# Nanobody designs against UPF0235 protein EDR02_08970

Bacterial target sequence: MRAILSDHPDGAVIEILCQPGAVRNELVGVHSDALKIRLSAPPERGRANRMLCGYVAEVLGVSRGDVRVQSGTRSRRKRLLVVAKSAKDVLVKVADALHRQA

Starting nanobody (both chains numbered sequentially): QVQLVESGGGLVQAGGSLRLACIASGRTSLIQAMAWFRQAPGKEREFVAAIRWSGGTTYYGESVKGRFTISRDNAKNTVYLQMNRLKPEDTAVYFCAAELINFPDPSDPDVYYFWGQGTQVTVSS

Co-folded model of the target and the binder:
């Protein structure tokens, strides 16, 4: 099984399963070995990717430029790089956000 | 972050019992499951037992099923491992681990990002 969060030389990588076209942005939880996220953007790649990175940056409390699509630009399954953060830091922020949504 | 501290290890004769404890501190409200793993010298880390916070579902490795019992006390943020009918093959360092996001397979060490320092259990013949 692949971990949804891993360390990277430039920060941390999150495995994402993106669901665009939703009513609101929200974290869903672990699905299919990825963090599932609903986005209110249309399914157009550019809009969805920009909204995804912005939303994840908001969840993690980092600058929008610090969250980048590493792979999966044309796919609902994506890898995001979070610059200069460890996997543990990201995990705690994600867990905290999921807890607050519950 | 989450900090985990194990205790209760030691030397025991084969056939004896020990009870390990793992106390969690820090962001403990985020914990979704806790587990025990063990590692003998020269061997890979082996899953021993896990317990989910919600529902209290327990899981056991095949080599310990029927002999070990995992339990928890949510009021103390503590998980216990009761080890009965110990064998020399149970000799290892026992590690506590915590998961903050519900993964389907609690026996996979890769889903645990927070680990204790370990406590030595030695079972003599």
């Amino acid at each position: 099984m692949r971990a949804i969060l891993s360390d990277h030389p430039d920060g941390a990588v999150i495995e994402i399963l993106c669901q665009p076209g939703a009513v609101r942005n929200e974290l869903v939880g672990v699905h299919s070995d990825a963090l599932k996220i609903r986005l209110s953007a249309p399914p157009e790649r550019g809009r969805a990717n920009r909204m995804l990175c912005g939303y994840v940056a908001e969840v993690l409390g980092v600058s929008r430029g610090d969250v980048r699509v590493q792979s999966g630009t044309r796919s609902r399954r994506k890898r995001l790089l979070v610059v200069a953060k460890s996997a543990k830091d990201v995990l705690v922020k994600v867990a905290d956000a999921l807890h607050r949504q519950a | 972050q989450v900090q985990l501290v194990e205790s209760g290890g030691g030397l025991v004769q084969a056939g004896g019992s020990l009870r390990l404890a793992c106390i969690a501190s820090g962001r403990t409200s985020l914990i979704q499951a806790m587990a025990w793993f063990r590692q003998a010298p020269g061997k890979e880390r082996e899953f021993v037992a896990a317990i989910r916070w919600s529902g209290g579902t327990t899981y056991y490795g095949e080599s310990v099923k029927g002999r070990f019992t995992i339990s928890r006390d949510n009021a103390k943020n503590t998980v216990y491992l009761q080890m009965n009918r110990l064998k020399p093959e149970d000799t290892a360092v026992y590690f506590c681990a915590a998961e903050l996001i519900n993964f389907p397979d609690p026996s996979d060490p890769d889903v645990y990002y927070f680990w204790g320092q370990g406590t030595q259990v030695t079972v003599s013949s």

All structures and effects here are predictions, and none rests on measured binding.

## Design 1

Scoring of Ser29 to Asp, in CDR1, placed the design above the starting nanobody in predicted binding. Both side chains only grazed target His99. A carboxylate can suit a neighboring histidine, but so faint a contact did not explain the gain. This became the parent sequence.

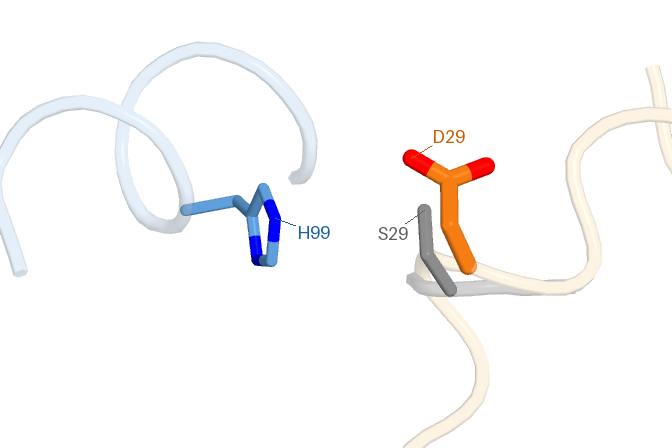
Ser29 to Asp beside target His99, with the old side chain gray, the new one orange and target residues blue. Dashes in these pictures mark polar contacts in a single prediction; the description keeps to bonds found in a majority of the models.

## Design 2

Modeling suggested that, with Ile101 to Val, Phe103 to Met and Asp110 to Leu in CDR3, the binder gained affinity. Val101 kept target Val30, Leu91 and Ala95 but lost Val94 and Leu98. Met103 lay against target Ile4 and Val30, as Phe had. Leu110 brushed target Met1 and Ala3, where Asp had rested on Met1. Binder Phe114 lost target Leu91.

Flexible methionine and one less charge may have suited this nonpolar surface, but no replacement could be credited alone. All three entered the parent sequence.

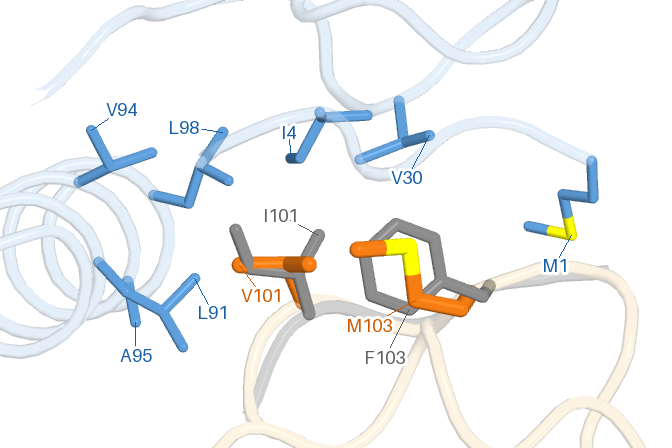
Ile101 to Val and Phe103 to Met near target Ile4, Val30, Leu91 and Ala95.

## Design 3

Predicted binding after Asp29 to Leu, Leu100 to Ile and Val101 to Phe was far worse than that of the parent sequence. No reliable pose emerged. Binder Leu100 had covered target Leu91, Val92 and Ala95, with Val101 alongside, so altered branching and a bulky ring may have spoiled the fit against this helix.

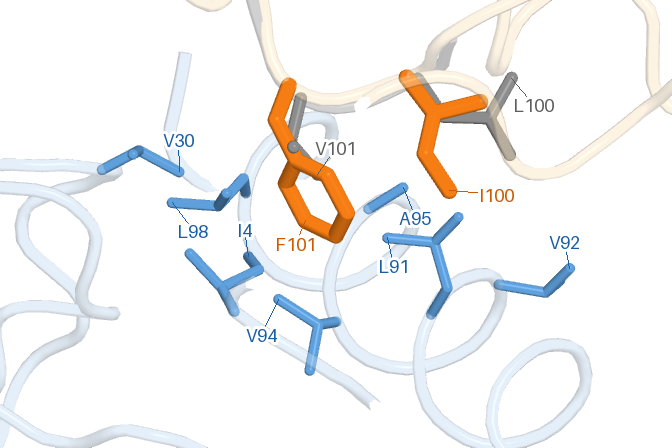
Val101 to Phe and Leu100 to Ile, overlaid on the parent pose near target Val30, Leu91 and Ala95.

## Design 4

Scoring of Leu30 to Arg, Tyr113 to His and Phe114 to Val put predicted binding far below the parent sequence, with no dependable placement. Leu30 had rested on target Ala95, Asp96 and His99, and Phe114 on target Lys88 and Val92. Tyr113 had contacted target Leu5 and Leu91 and hydrogen-bonded to the Leu5 backbone. Disturbing three packing residues together probably cost too much nonpolar contact.

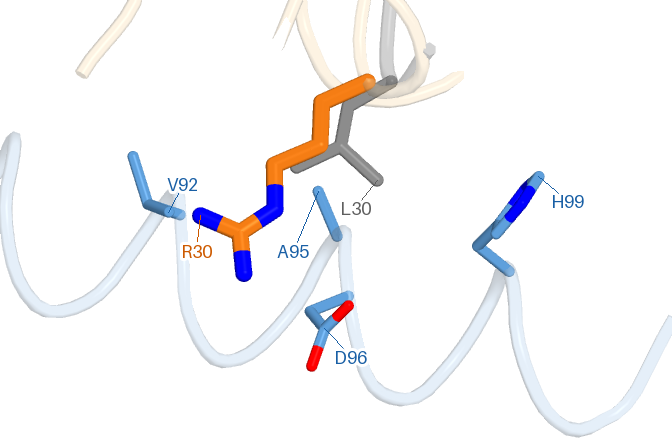
Leu30 to Arg, overlaid on the parent pose near target Ala95, Asp96 and His99.

## Design 5

Modeling suggested that, upon Trp53 to Leu, Met103 to Phe and Tyr113 to His, the binder lost much of its affinity. Its position became uncertain. Trp53, in CDR2, had made no lasting target contact, and Phe103 had fitted in the starting nanobody. That made the shorter His113 a plausible, though unproven, cause.

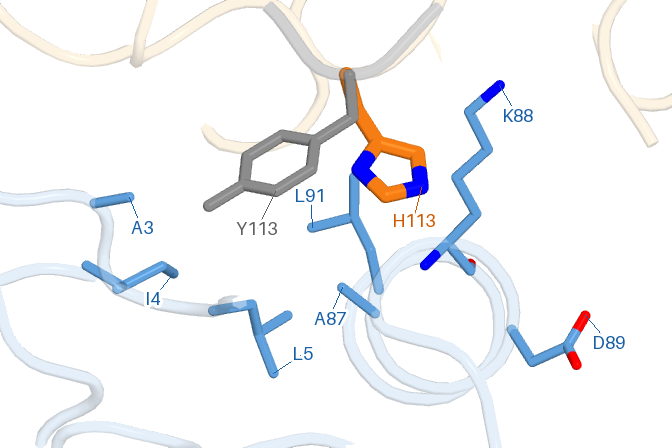
Tyr113 to His, overlaid on the parent pose near target Leu5 and Leu91.

## Design 6

Computed binding after Asp29 to Tyr, Asp105 to Phe and Tyr113 to Leu was far weaker than that of the parent sequence, and the pose was unresolved. The aspartates had only skimmed target His99 and Met1, respectively. Leu113 lacked tyrosine's ring and hydroxyl, though removing two surface charges may also have mattered.

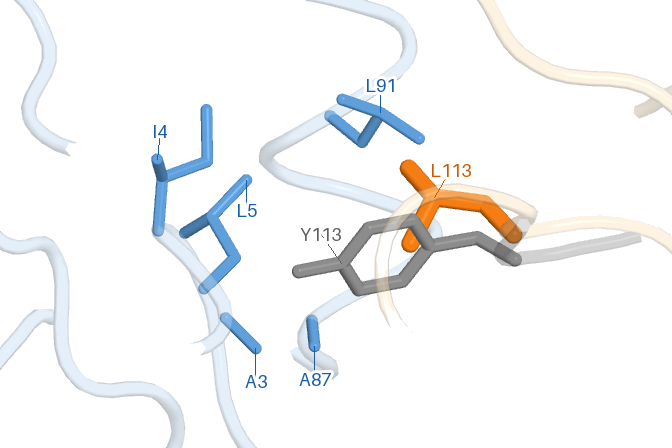
Tyr113 to Leu, overlaid on the parent pose near target Leu5 and Leu91.

## Design 7

Scoring of Arg27 to Lys, Asp29 to Asn and Asp105 to Leu left predicted binding far below the parent sequence, without a trustworthy pose. Arg27, in CDR1, had formed a salt bridge with target Asp96. Lysine kept the charge but lacked arginine's reach and two-pronged hydrogen bonding. Its effect could not be separated from the loss of the aspartates.

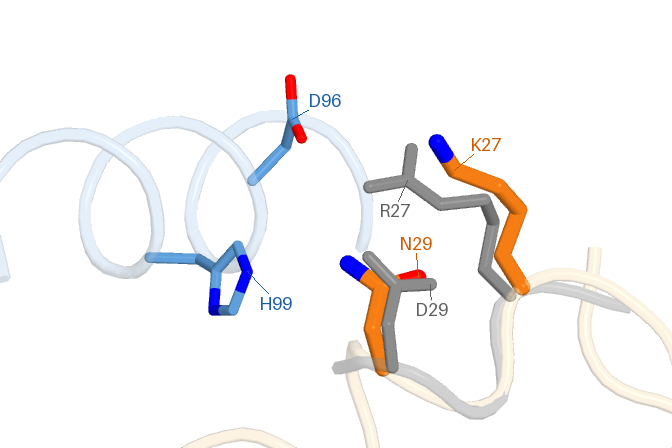
Arg27 to Lys and Asp29 to Asn, overlaid on the parent pose near target Asp96 and His99.

## Design 8

Modeling suggested that, with Leu30 to Val, Leu110 to Tyr and Tyr113 to Phe, affinity fell sharply. No convincing complex was obtained. Val30 shortened the binder's reach toward the target helix, Tyr110 added bulk near target Met1, and Phe113 lacked the hydroxyl that may have bonded to the target Leu5 backbone. Any of these could have contributed.

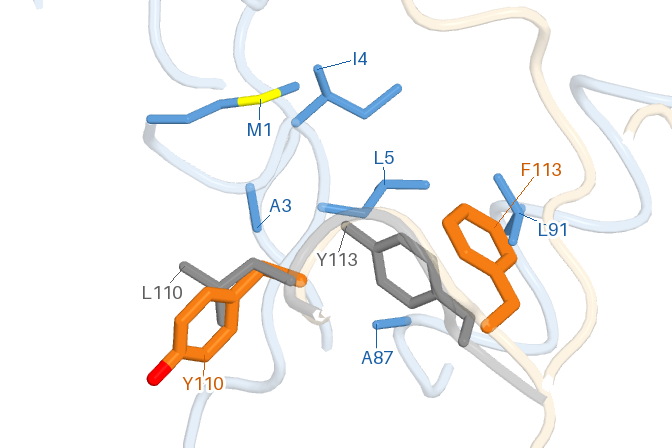
Tyr113 to Phe and Leu110 to Tyr, overlaid on the parent pose near target Met1, Ala3 and Leu5.

## Design 9

Predicted binding after Asp29 to Ala, Val101 to Phe and Asp105 to Phe was far poorer than that of the parent sequence. The nanobody adopted a different pose. Phe101 reached target Leu5, Val94 and Leu98 and kept Leu91 and Ala95, but lost target Val30. Ala29 and Phe105 made no persistent contact. The ring may have been too large for the original arrangement.

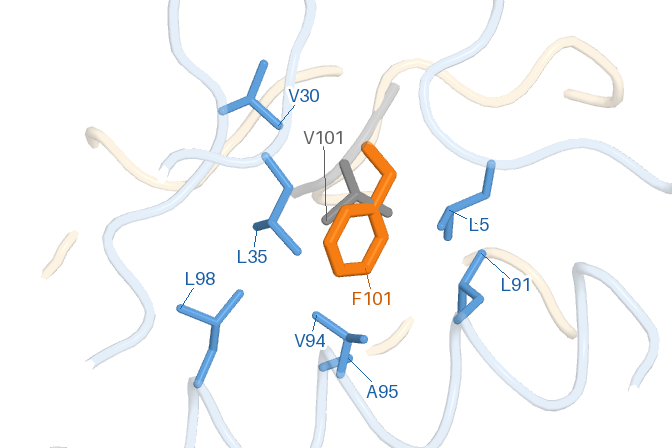
Val101 to Phe near target Leu5, Leu91, Val94 and Leu98, with the parent binder overlaid on the new pose.

## Design 10

Scoring of Leu30 to His, Leu100 to Phe and Tyr113 to Ile placed predicted binding far beneath the parent sequence, with no settled pose. Rigid rings replaced two leucines that had lain along the target helix, while Ile113 lacked tyrosine's length and hydroxyl. Poorer shape matching was a possible explanation.

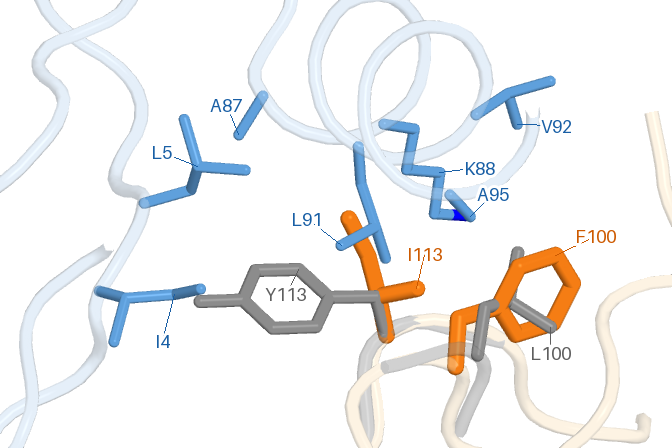
Tyr113 to Ile and Leu100 to Phe, overlaid on the parent pose near target Leu5, Leu91 and Ala95.

## Design 11

Modeling suggested that, upon Asp29 to Ser, Met103 to Phe and Ser107 to Asp, the binder lost affinity. Ser29 still grazed target His99, Phe103 still met target Ile4 and Val30, and position 107 stayed clear of the target. Elsewhere, binder Asp105 approached the like-charged target Asp33, and binder Phe114 lost target Val92. Repulsion and reduced packing may both have counted.

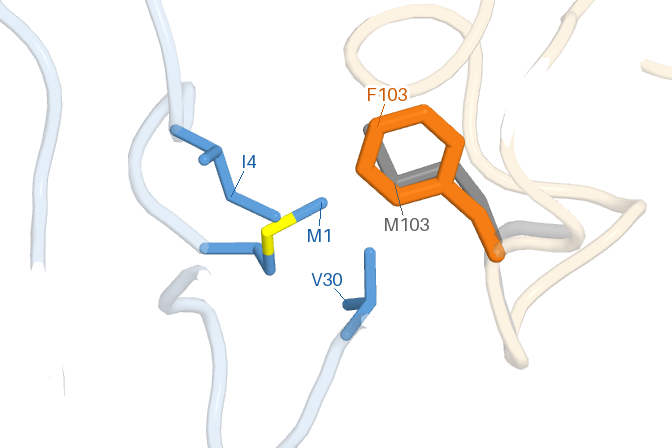
Met103 to Phe near target Met1, Ile4 and Val30.

## Design 12

Computed binding after Arg27 to Tyr alone was far worse than that of the parent sequence, and no reliable pose remained. Neutral tyrosine could not reproduce the salt bridge to target Asp96, suggesting that this pairing helped anchor CDR1.

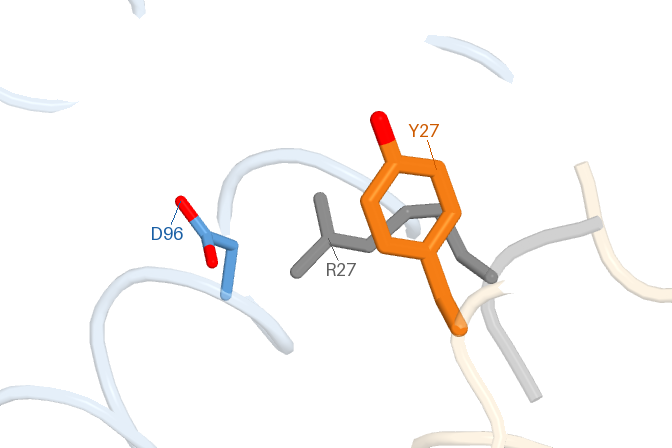
Arg27 to Tyr, overlaid on the parent pose near target Asp96.

## Design 13

Scoring of Pro104 to Glu, Pro106 to Ile and Asp108 to Ser, in CDR3, put predicted binding above the parent sequence. Glu104 gave up proline's contact with target Met1 and sat near target Asp33, a like-charge pairing. Position 106 remained out of contact, and Ser108 only brushed Met1, where Asp had rested.

These contacts did not explain the gain, but removing two prolines may have let the loop settle differently. Binder Met103 gained target Asp33 and binder Tyr113 gained target Ile4 and Ala87, although binder Leu100 lost target Val92. This became the parent sequence.

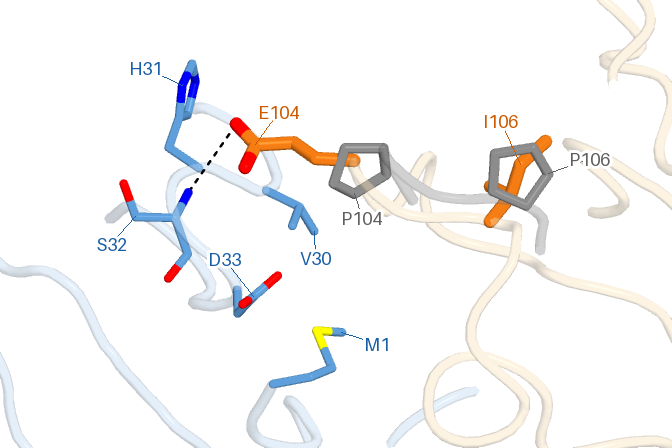
Pro104 to Glu and Pro106 to Ile near target Met1 and Asp33.

## Design 14

Modeling suggested that, with Leu30 to Val, Asn102 to Thr and Asp105 to Glu, affinity dropped. The shorter binder Val30 kept target Ala95 and His99 but lost Asp96, which binder Asp29 now approached, like charge to like. Thr102 newly grazed target Val30, Glu105 leaned more fully on target Met1, and binder Leu100 regained target Val92. Binder Met103 lost target Asp33, and binder Tyr113 lost target Ile4. The losses and repulsion apparently outweighed the additions.

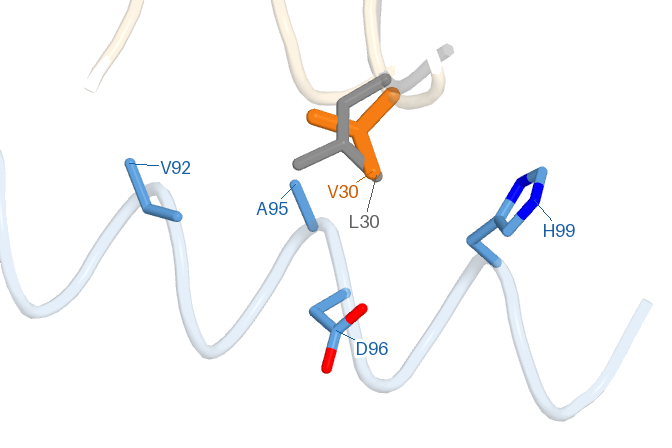
Leu30 to Val near target Ala95, Asp96 and His99.

## Design 15

Predicted binding after Arg27 to Tyr, Leu110 to Tyr and Tyr113 to Val was far weaker than that of the parent sequence, with the pose undetermined. Tyr27 alone had been damaging in design 12, so little could be inferred about enlarging residue 110 beside target Met1 or shrinking residue 113 beside target Leu5.

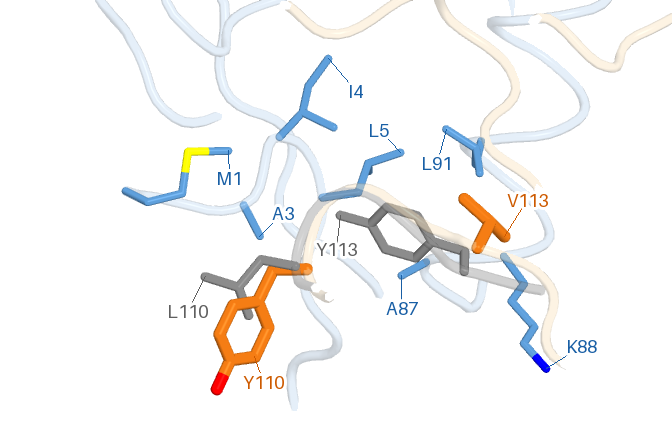
Tyr113 to Val and Leu110 to Tyr, overlaid on the parent pose near target Met1, Leu5 and Leu91.

## Design 16

Scoring of Gly55 to Ser left predicted binding about level with the parent sequence. Neither residue made lasting target contact from this CDR2 position, so the added hydroxyl probably had nothing to engage. The replacement was not kept.

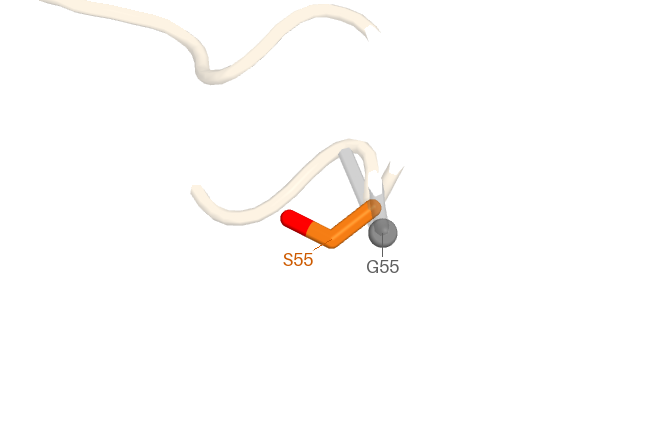
Gly55 to Ser, with no target residue close enough to show.

## Design 17

Modeling suggested that, upon Leu30 to Gly alone, the binder lost much of its affinity, and its placement became unreliable. Glycine removed the side chain that had covered target Ala95, Asp96 and His99, and may also have loosened CDR1.

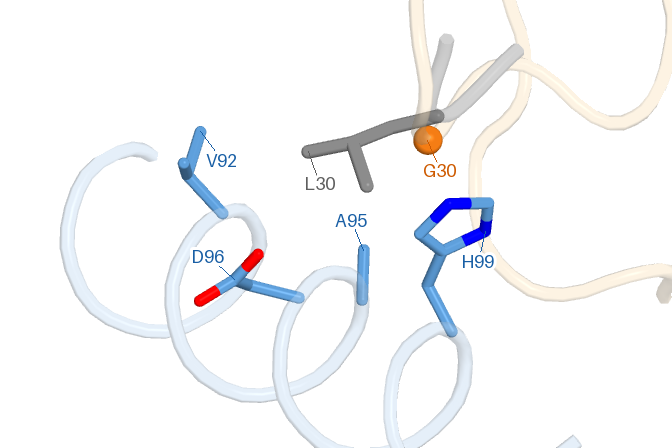
Leu30 to Gly, overlaid on the parent pose near target Ala95, Asp96 and His99.

## What the predictions favored

Design 13, which included the replacements from designs 1 and 2, was the best overall. It had a confidently modeled interface and far better predicted binding than the starting nanobody.

Final sequence: QVQLVESGGGLVQAGGSLRLACIASGRTDLIQAMAWFRQAPGKEREFVAAIRWSGGTTYYGESVKGRFTISRDNAKNTVYLQMNRLKPEDTAVYFCAAELVNMEDISSPLVYYFWGQGTQVTVSS

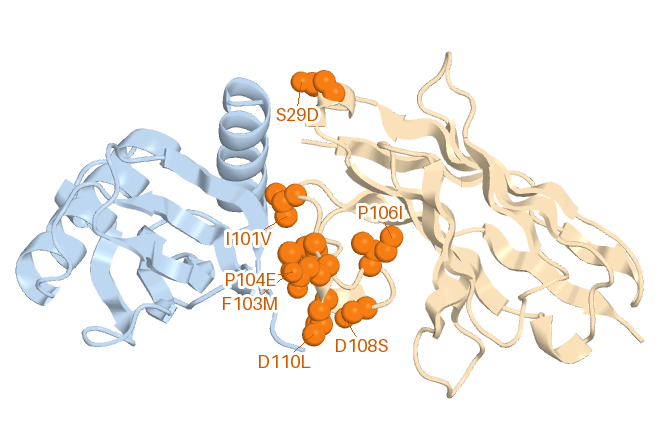
The final complex, with the target pale blue, the binder pale orange and side chains that differ from the start as orange spheres.

The predictions favored nonpolar coverage of the target helix from Ala87 to His99 and of neighboring Ile4, Leu5 and Val30. In CDR1, the clearest preferences were Arg27, paired with target Asp96, and a full-length Leu30. Asp29 was preferred to serine for unclear reasons.

In CDR3, the best design placed aliphatic Leu100 and Val101 against target Leu91 and Ala95, flexible Met103 against target Ile4 and Val30, and aromatic Phe114 against target Lys88, Leu91 and Val92. Tyr113 supplied both packing and a hydrogen bond to the target Leu5 backbone. Every design that replaced it fared far worse, though it was never changed alone.

The predictions argued against removing the binder's salt bridge at 27 or shortening Leu30 and, less directly, against rings at 100 or 101. Acidic residues near target Asp33 or Asp96 accompanied two losses, but Glu104 showed that such a pairing could be tolerated.